# Mutating a minibinder against UBX domain-containing protein 5

The target was UBX domain-containing protein 5 from Caenorhabditis.

Target sequence: MPTNNHVQKEKFAEDRALLSQQNKEYAESLAKDIAKKEEKDKIRFEAEQKELRKKTIQDYREKLKGTVSQGPLRLLVRYPNGSRLILSFSPSQPMTSLFDAIILNPACPDYFSVRSVYPRAEIHCYPAWYHTIFNAEFKDETEKGANNVAKETNEVKCLETIPNNSILYVNLIQ

Starting minibinder: SRERQIEAFFFEIILRRLRKQIIRLIRRIRRAKRGDGKPHSKSVEYYEKELRKLKKRYRFVKRLYRRLKREDS

All structures and outcomes here are computed predictions, and none was checked by experiment.

## 1. E50M

E50, on the binder's second helix, lay against the target's F45. Methionine there was predicted to be tolerated, and the starting design was kept. M50 met the same ring, suggesting that the contact needed the side chain's nonpolar stem more than its charge.

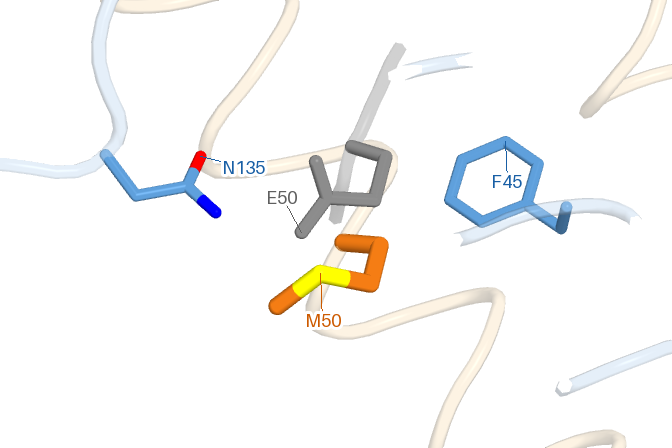
E50M near target F45 and N135, with the old side chain gray, the new one orange and target residues blue. Dashes in these pictures mark polar contacts in a single prediction; the text counts only contacts that most of the models share.

## 2. E3R

Near the start of the first helix, the binder's E3 rested on target P94. Arginine was predicted to be highly advantageous, making this mutant the best design so far. R3 traded the proline contact for a hydrogen bond to target T96 and a salt bridge with target D100. The charge reversal probably turned an acidic neighbor into an anchor.

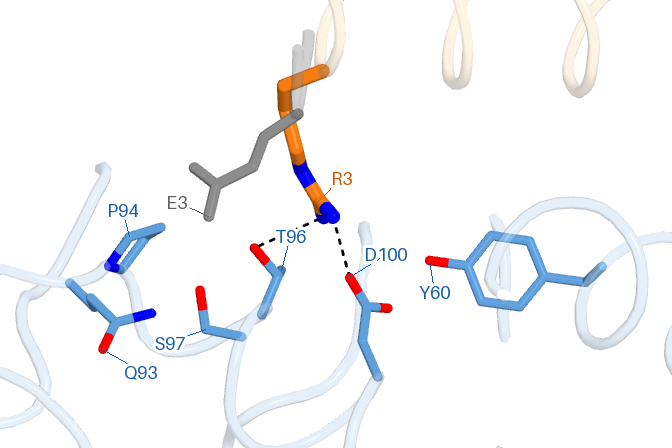
E3R with target P94, T96, S97 and D100.

## 3. L25F

Binder L25, in the first helix, packed against target F45. Phenylalanine was predicted to be severely damaging and was dropped. F25 still touched F45, but binder Y46 no longer did, and binder R28 lost its salt bridge with target E48. The larger, stiffer side chain may have crowded the residues gathered around that ring.

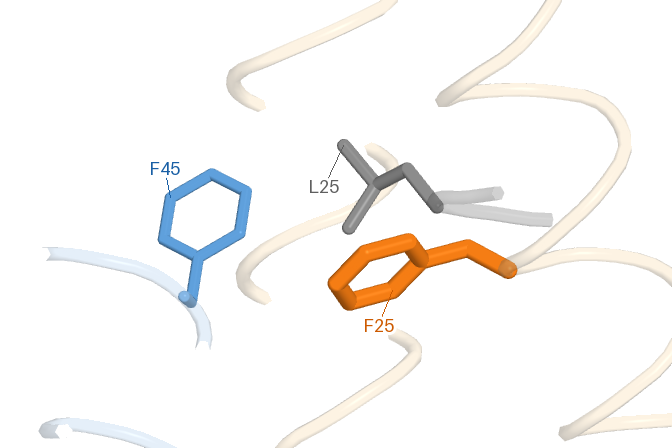
L25F against target F45.

## 4. F9Y

The binder's F9 leaned on target K63 from the first helix. Predicted to be tolerated, tyrosine brought no gain and was not kept. Y9 held the same contact, presumably because either ring can lie along a lysine's hydrocarbon chain. Farther off, binder Q21 lost a hydrogen bond to target Q49 at no apparent cost.

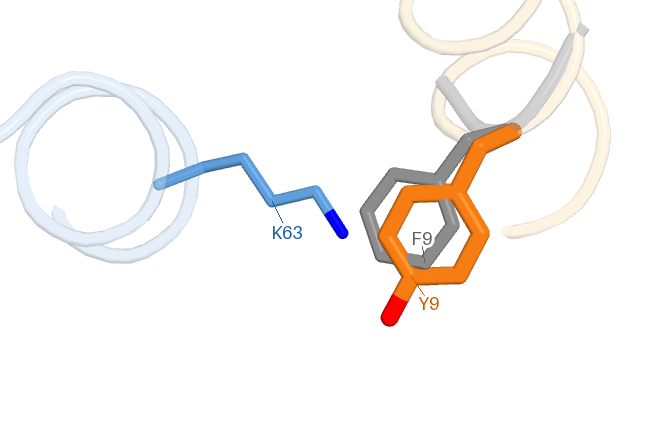
F9Y beside target K63, with the old binder superimposed on the new pose.

## 5. R28E

On the first helix, binder R28 touched target F45 and formed a salt bridge with target E48, while sitting close to the like-charged target R44. The charge reversal was predicted to be very damaging, so arginine stayed.

E28 did pair with R44, but it gave up F45 and E48, and the binder's Y46, Y47 and R57 lost hydrogen bonds. Arginine's reach and acidic partner were apparently worth more than relief from one nearby positive charge.

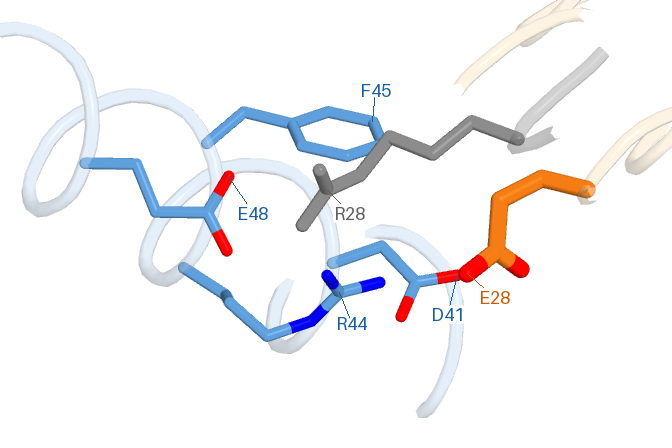
R28E among target D41, R44, F45 and E48.

## 6. R17T+R28M

This mutant replaced two arginines in the binder's first helix. R17 lay along target K55, hydrogen-bonded to target T56 and paired with target D59, while R28 engaged target F45 and E48. Together the mutations were predicted to be highly damaging, and both were discarded.

T17 reached only target L52, and M28 packed on target D41 and F45. Losing both salt bridges was a plausible cause, although the cost could not be divided between the mutations.

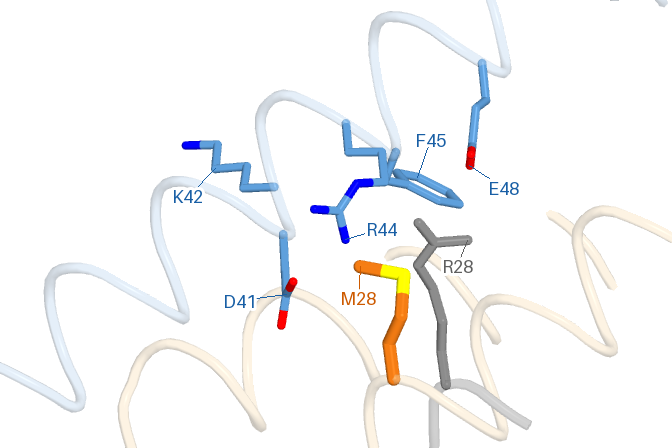
R28M with target D41, R44, F45 and E48.

## 7. L54V

L54, in the binder's second helix, only grazed target Q49. Valine was predicted to be tolerated, leaving the best design so far unchanged. V54 made no lasting contact with the target, so the leucine had probably contributed little.

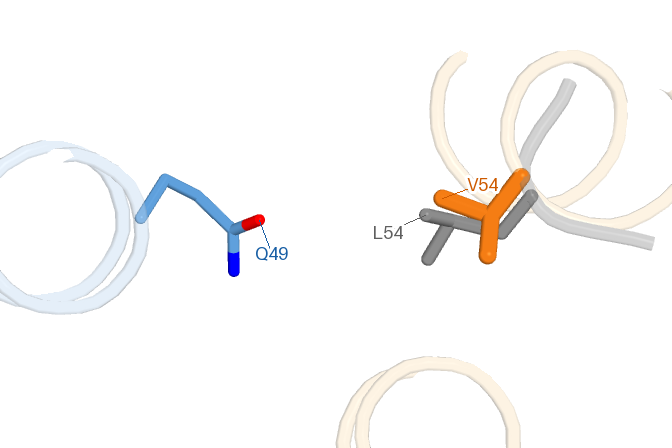
L54V near target Q49.

## 8. S43D

The binder's S43, on the second helix, hydrogen-bonded to target E38. Aspartate was predicted to be strongly damaging and was rejected. D43 still touched E38, but now two negative charges sat together without the hydrogen bond. Repulsion with nothing to offset it was the likely problem in this pose.

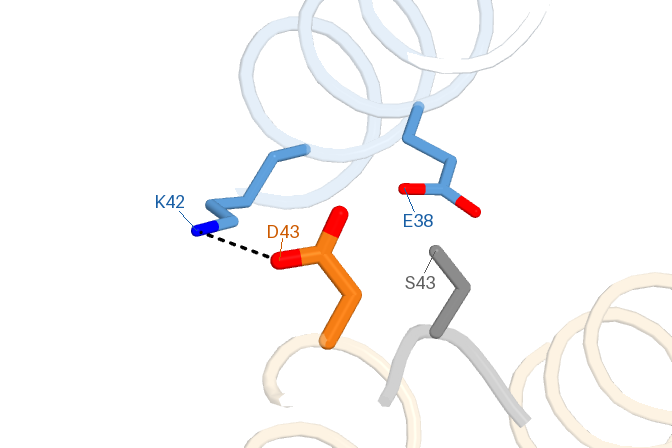
S43D beside target E38 and K42.

## 9. Y46K+R57K

Both positions lay on the binder's second helix. Y46 packed on target K42 and F45 and hydrogen-bonded to target E46. R57 rested on target T132 and hydrogen-bonded to its backbone and to target N135. The double lysine mutant was predicted to be severely damaging and went no further.

No reliable pose emerged, so the new contacts were unknown. Lysine lacks both tyrosine's ring and arginine's broad hydrogen-bonding head, and either loss could have been responsible.

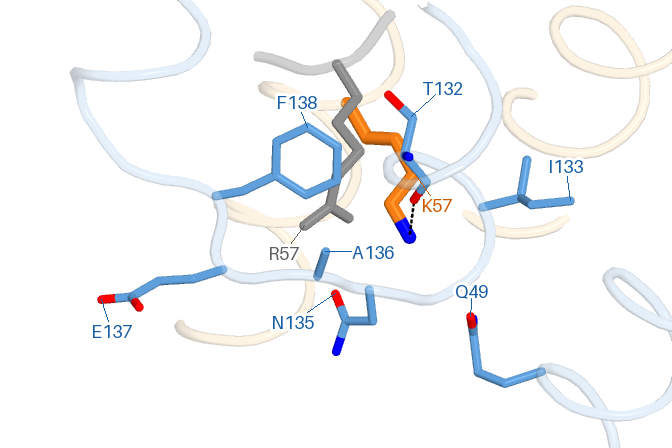
R57K near target T132, I133, N135, A136 and F138.

## 10. L54K+K56R

In the binder's second helix, L54 brushed target Q49 and K56 had no persistent partner. This pair was predicted to be advantageous, and it joined E3R in the best design so far.

K54 hydrogen-bonded to Q49, and R56 formed a salt bridge with target E141. Binder K53 and R57 also gained hydrogen bonds to target N135 and the backbone of target F134, respectively. Two underused positions seemed to have found polar partners, though neither mutation was tested alone.

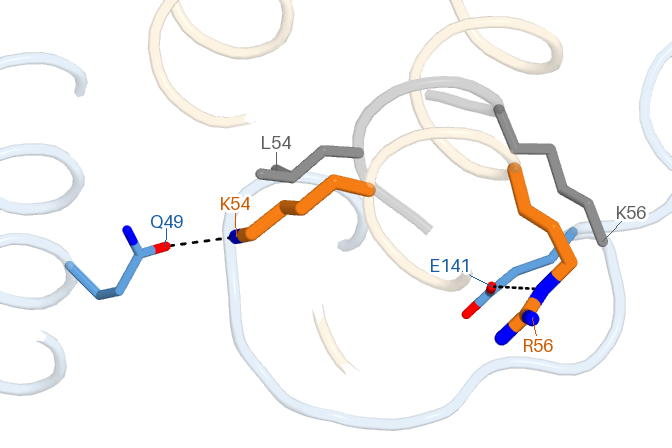
L54K and K56R with target Q49 and E141.

## 11. I14R+F60S

Binder I14, in the first helix, packed on target W129 and I133. Binder F60, in the second, lay among target T132, F138, D140, E141, A146 and V149. Changing both was predicted to be very damaging, and neither mutation was retained.

The model found no convincing pose. Putting a charge against nonpolar residues could have been costly, as could replacing a large ring with a small polar group, but the two effects were not separated.

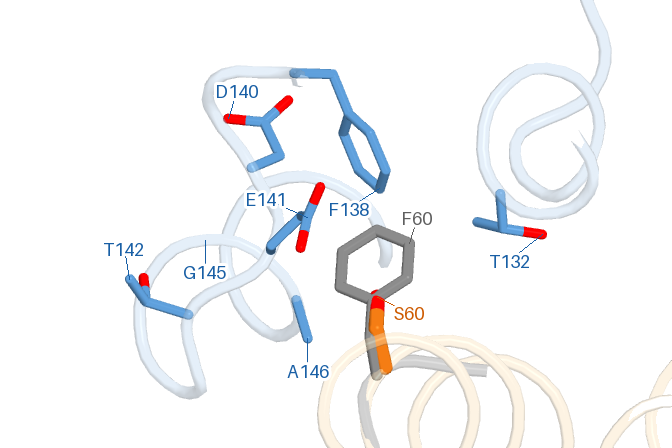
F60S near target T132, F138, D140, E141 and A146, with the mutant superimposed on the earlier pose.

## 12. I14L

Here only binder I14, the partner of target W129 and I133, was changed. The prediction was that leucine would be tolerated, and isoleucine remained. L14 kept I133 but lost W129, while binder F60 shifted from target D140 and E141 toward target A128. Similar size and hydrophobicity apparently sufficed.

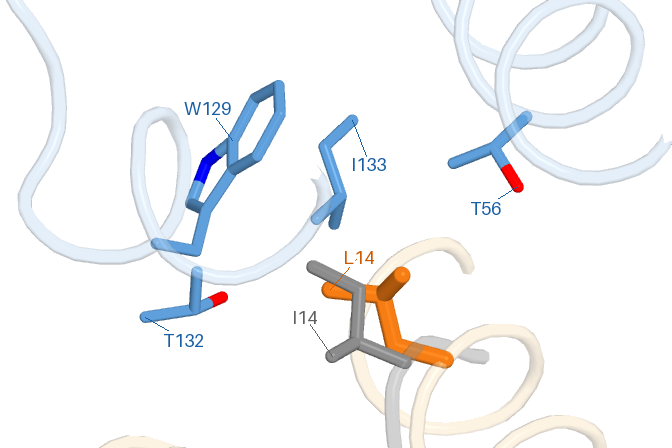
I14L with target T56, W129, T132 and I133.

## 13. F10I

From the first helix, the binder's F10 touched target T56, D59, Y60 and W129. Isoleucine was predicted to be advantageous and was carried forward in the best design so far.

I10 kept all those partners except D59. Nearby, binder I6 gained target Y60 and binder F9 picked up D59, while binder R63 hydrogen-bonded to the backbone of target E141. A few contacts elsewhere disappeared, but the smaller side chain may have let the helix settle more snugly.

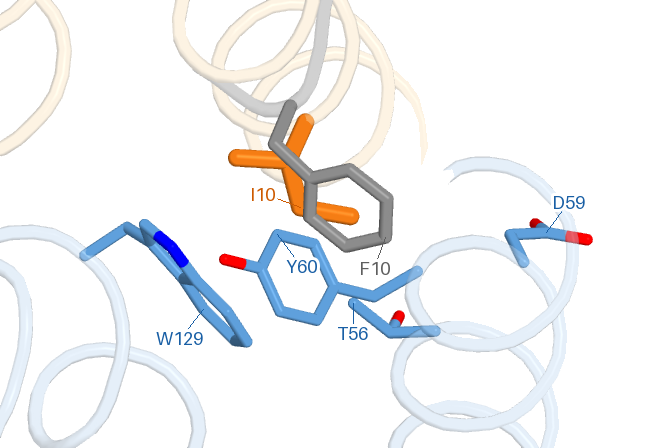
F10I among target T56, D59, Y60 and W129.

## 14. S43D

S43D was tried again in a binder that now also carried L54K+K56R+F10I, and whose S43 touched target E38 without a hydrogen bond. This time it was predicted to be tolerated, though serine was kept.

D43 again sat near the like-charged E38, but it also formed a salt bridge with target K42. That compensation, with no hydrogen bond to lose, could explain the difference from mutant 8.

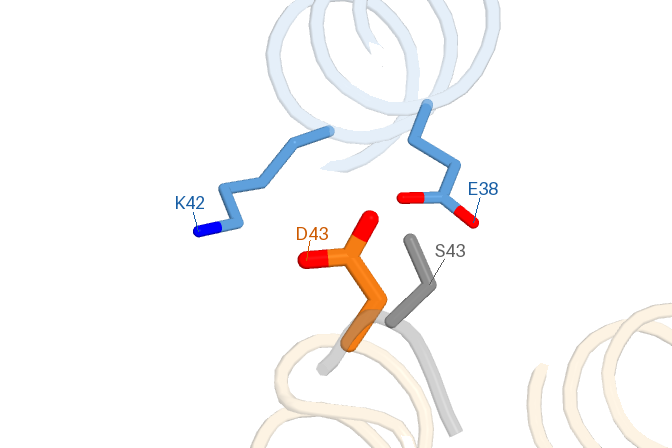
S43D with target E38 and K42.

## 15. E71H

Near the end of the second helix, binder E71 hydrogen-bonded to target N154. Histidine, predicted to be tolerated, was not adopted. H71 simply rested against N154, which suggested that this peripheral hydrogen bond was replaceable.

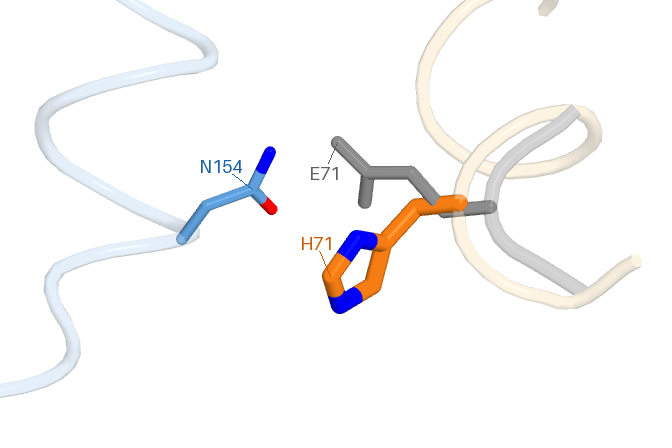
E71H beside target N154.

## 16. R17K

Binder R17 lay against target L52 and the like-charged K55, hydrogen-bonded to target T56 and paired with target D59. Lysine was predicted to be damaging, so arginine was retained.

K17 touched only L52, and binder F9 also lost D59. Positive charge alone seemed insufficient: arginine's longer, forked side chain probably let it engage T56 and D59 together. Threonine had missed the same partners in mutant 6.

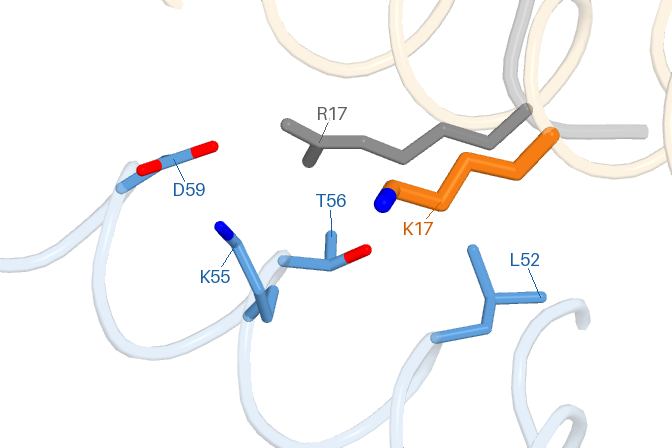
R17K with target L52, K55, T56 and D59.

## 17. R3H+R67F

These arginines sat near opposite ends of the binder's sequence. R3 engaged target T96 and D100. R67, in the second helix, paired with target E143, hydrogen-bonded to target N147 and packed on target A146, N147 and A150. The combination was predicted to be highly damaging and was abandoned.

It yielded no trustworthy pose. Histidine is mostly neutral and phenylalanine nonpolar, so both salt bridges were probably forfeited, but neither mutation could be blamed individually.

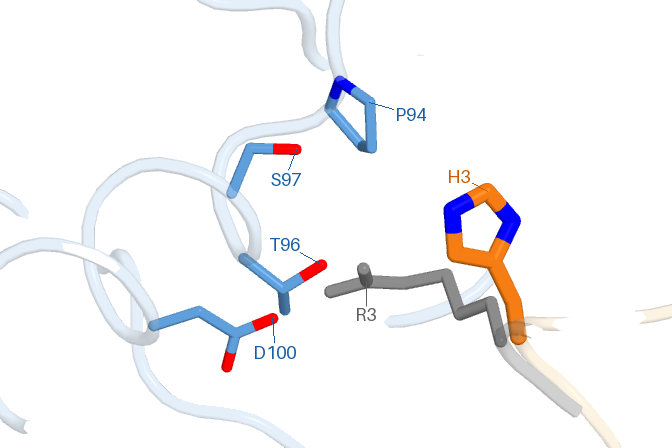
R3H near target P94, T96, S97 and D100, with the mutant superimposed on the earlier pose.

## 18. F60V

The binder's F60 now packed on target T132, F138, E141 and A146. Shrinking it to valine was predicted to be tolerated, and the best design so far stood.

V60 held on to F138 and E141, while binder L18 gained target L52 and binder Q21 exchanged that contact for hydrogen bonds to target Q49 and the E48 backbone. A ring was apparently not essential, so the collapse in mutant 11 may have owed more to serine's polarity and smaller size, or to I14R.

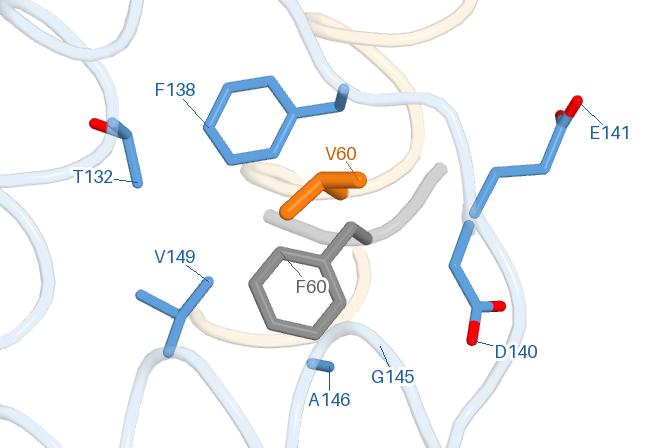
F60V with target T132, F138, E141 and A146.

## The resulting design

The overall best was mutant 13, carrying E3R+F10I+L54K+K56R. It had a confidently modelled interface and was predicted to be far better than the starting design.

Final sequence: SRRRQIEAFIFEIILRRLRKQIIRLIRRIRRAKRGDGKPHSKSVEYYEKELRKKKRRYRFVKRLYRRLKREDS

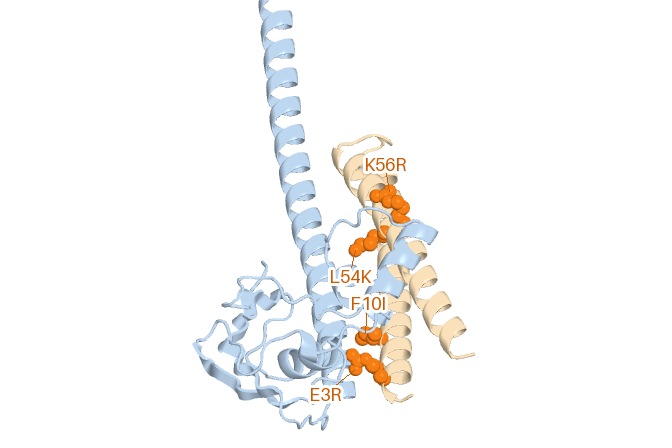
The final complex, with the target pale blue, the binder pale orange and the side chains changed from the start as orange spheres.

## What this target wanted from a binder

The predictions favored well-placed arginines: binder R3 for target T96 and D100, R17 for target T56 and D59, and R28 for target D41, F45 and E48. Each had support from a single mutation. Binder K54 and R56, facing target Q49 and E141, were favored as a pair. Binder Y46, R57 and R67 were also well connected in the models, but were only changed in double mutants.

At the nonpolar contacts, the predictions favored moderate size. Isoleucine beat phenylalanine at binder position 10, against target Y60 and W129, and leucine beat phenylalanine at 25, against target F45. Binder position 14 accepted isoleucine or leucine beside target I133, and 60 accepted phenylalanine or valine beside target F138. Binder positions 9, 50 and 71 each tolerated the one alternative tried.

The predictions argued against glutamate at binder position 3 or 28, lysine at 17, extra bulk at 25, and making 14 and 60 polar together. Aspartate at 43 was also best avoided, since beside target E38 it was tolerated only in a model where target K42 offered a counter-charge.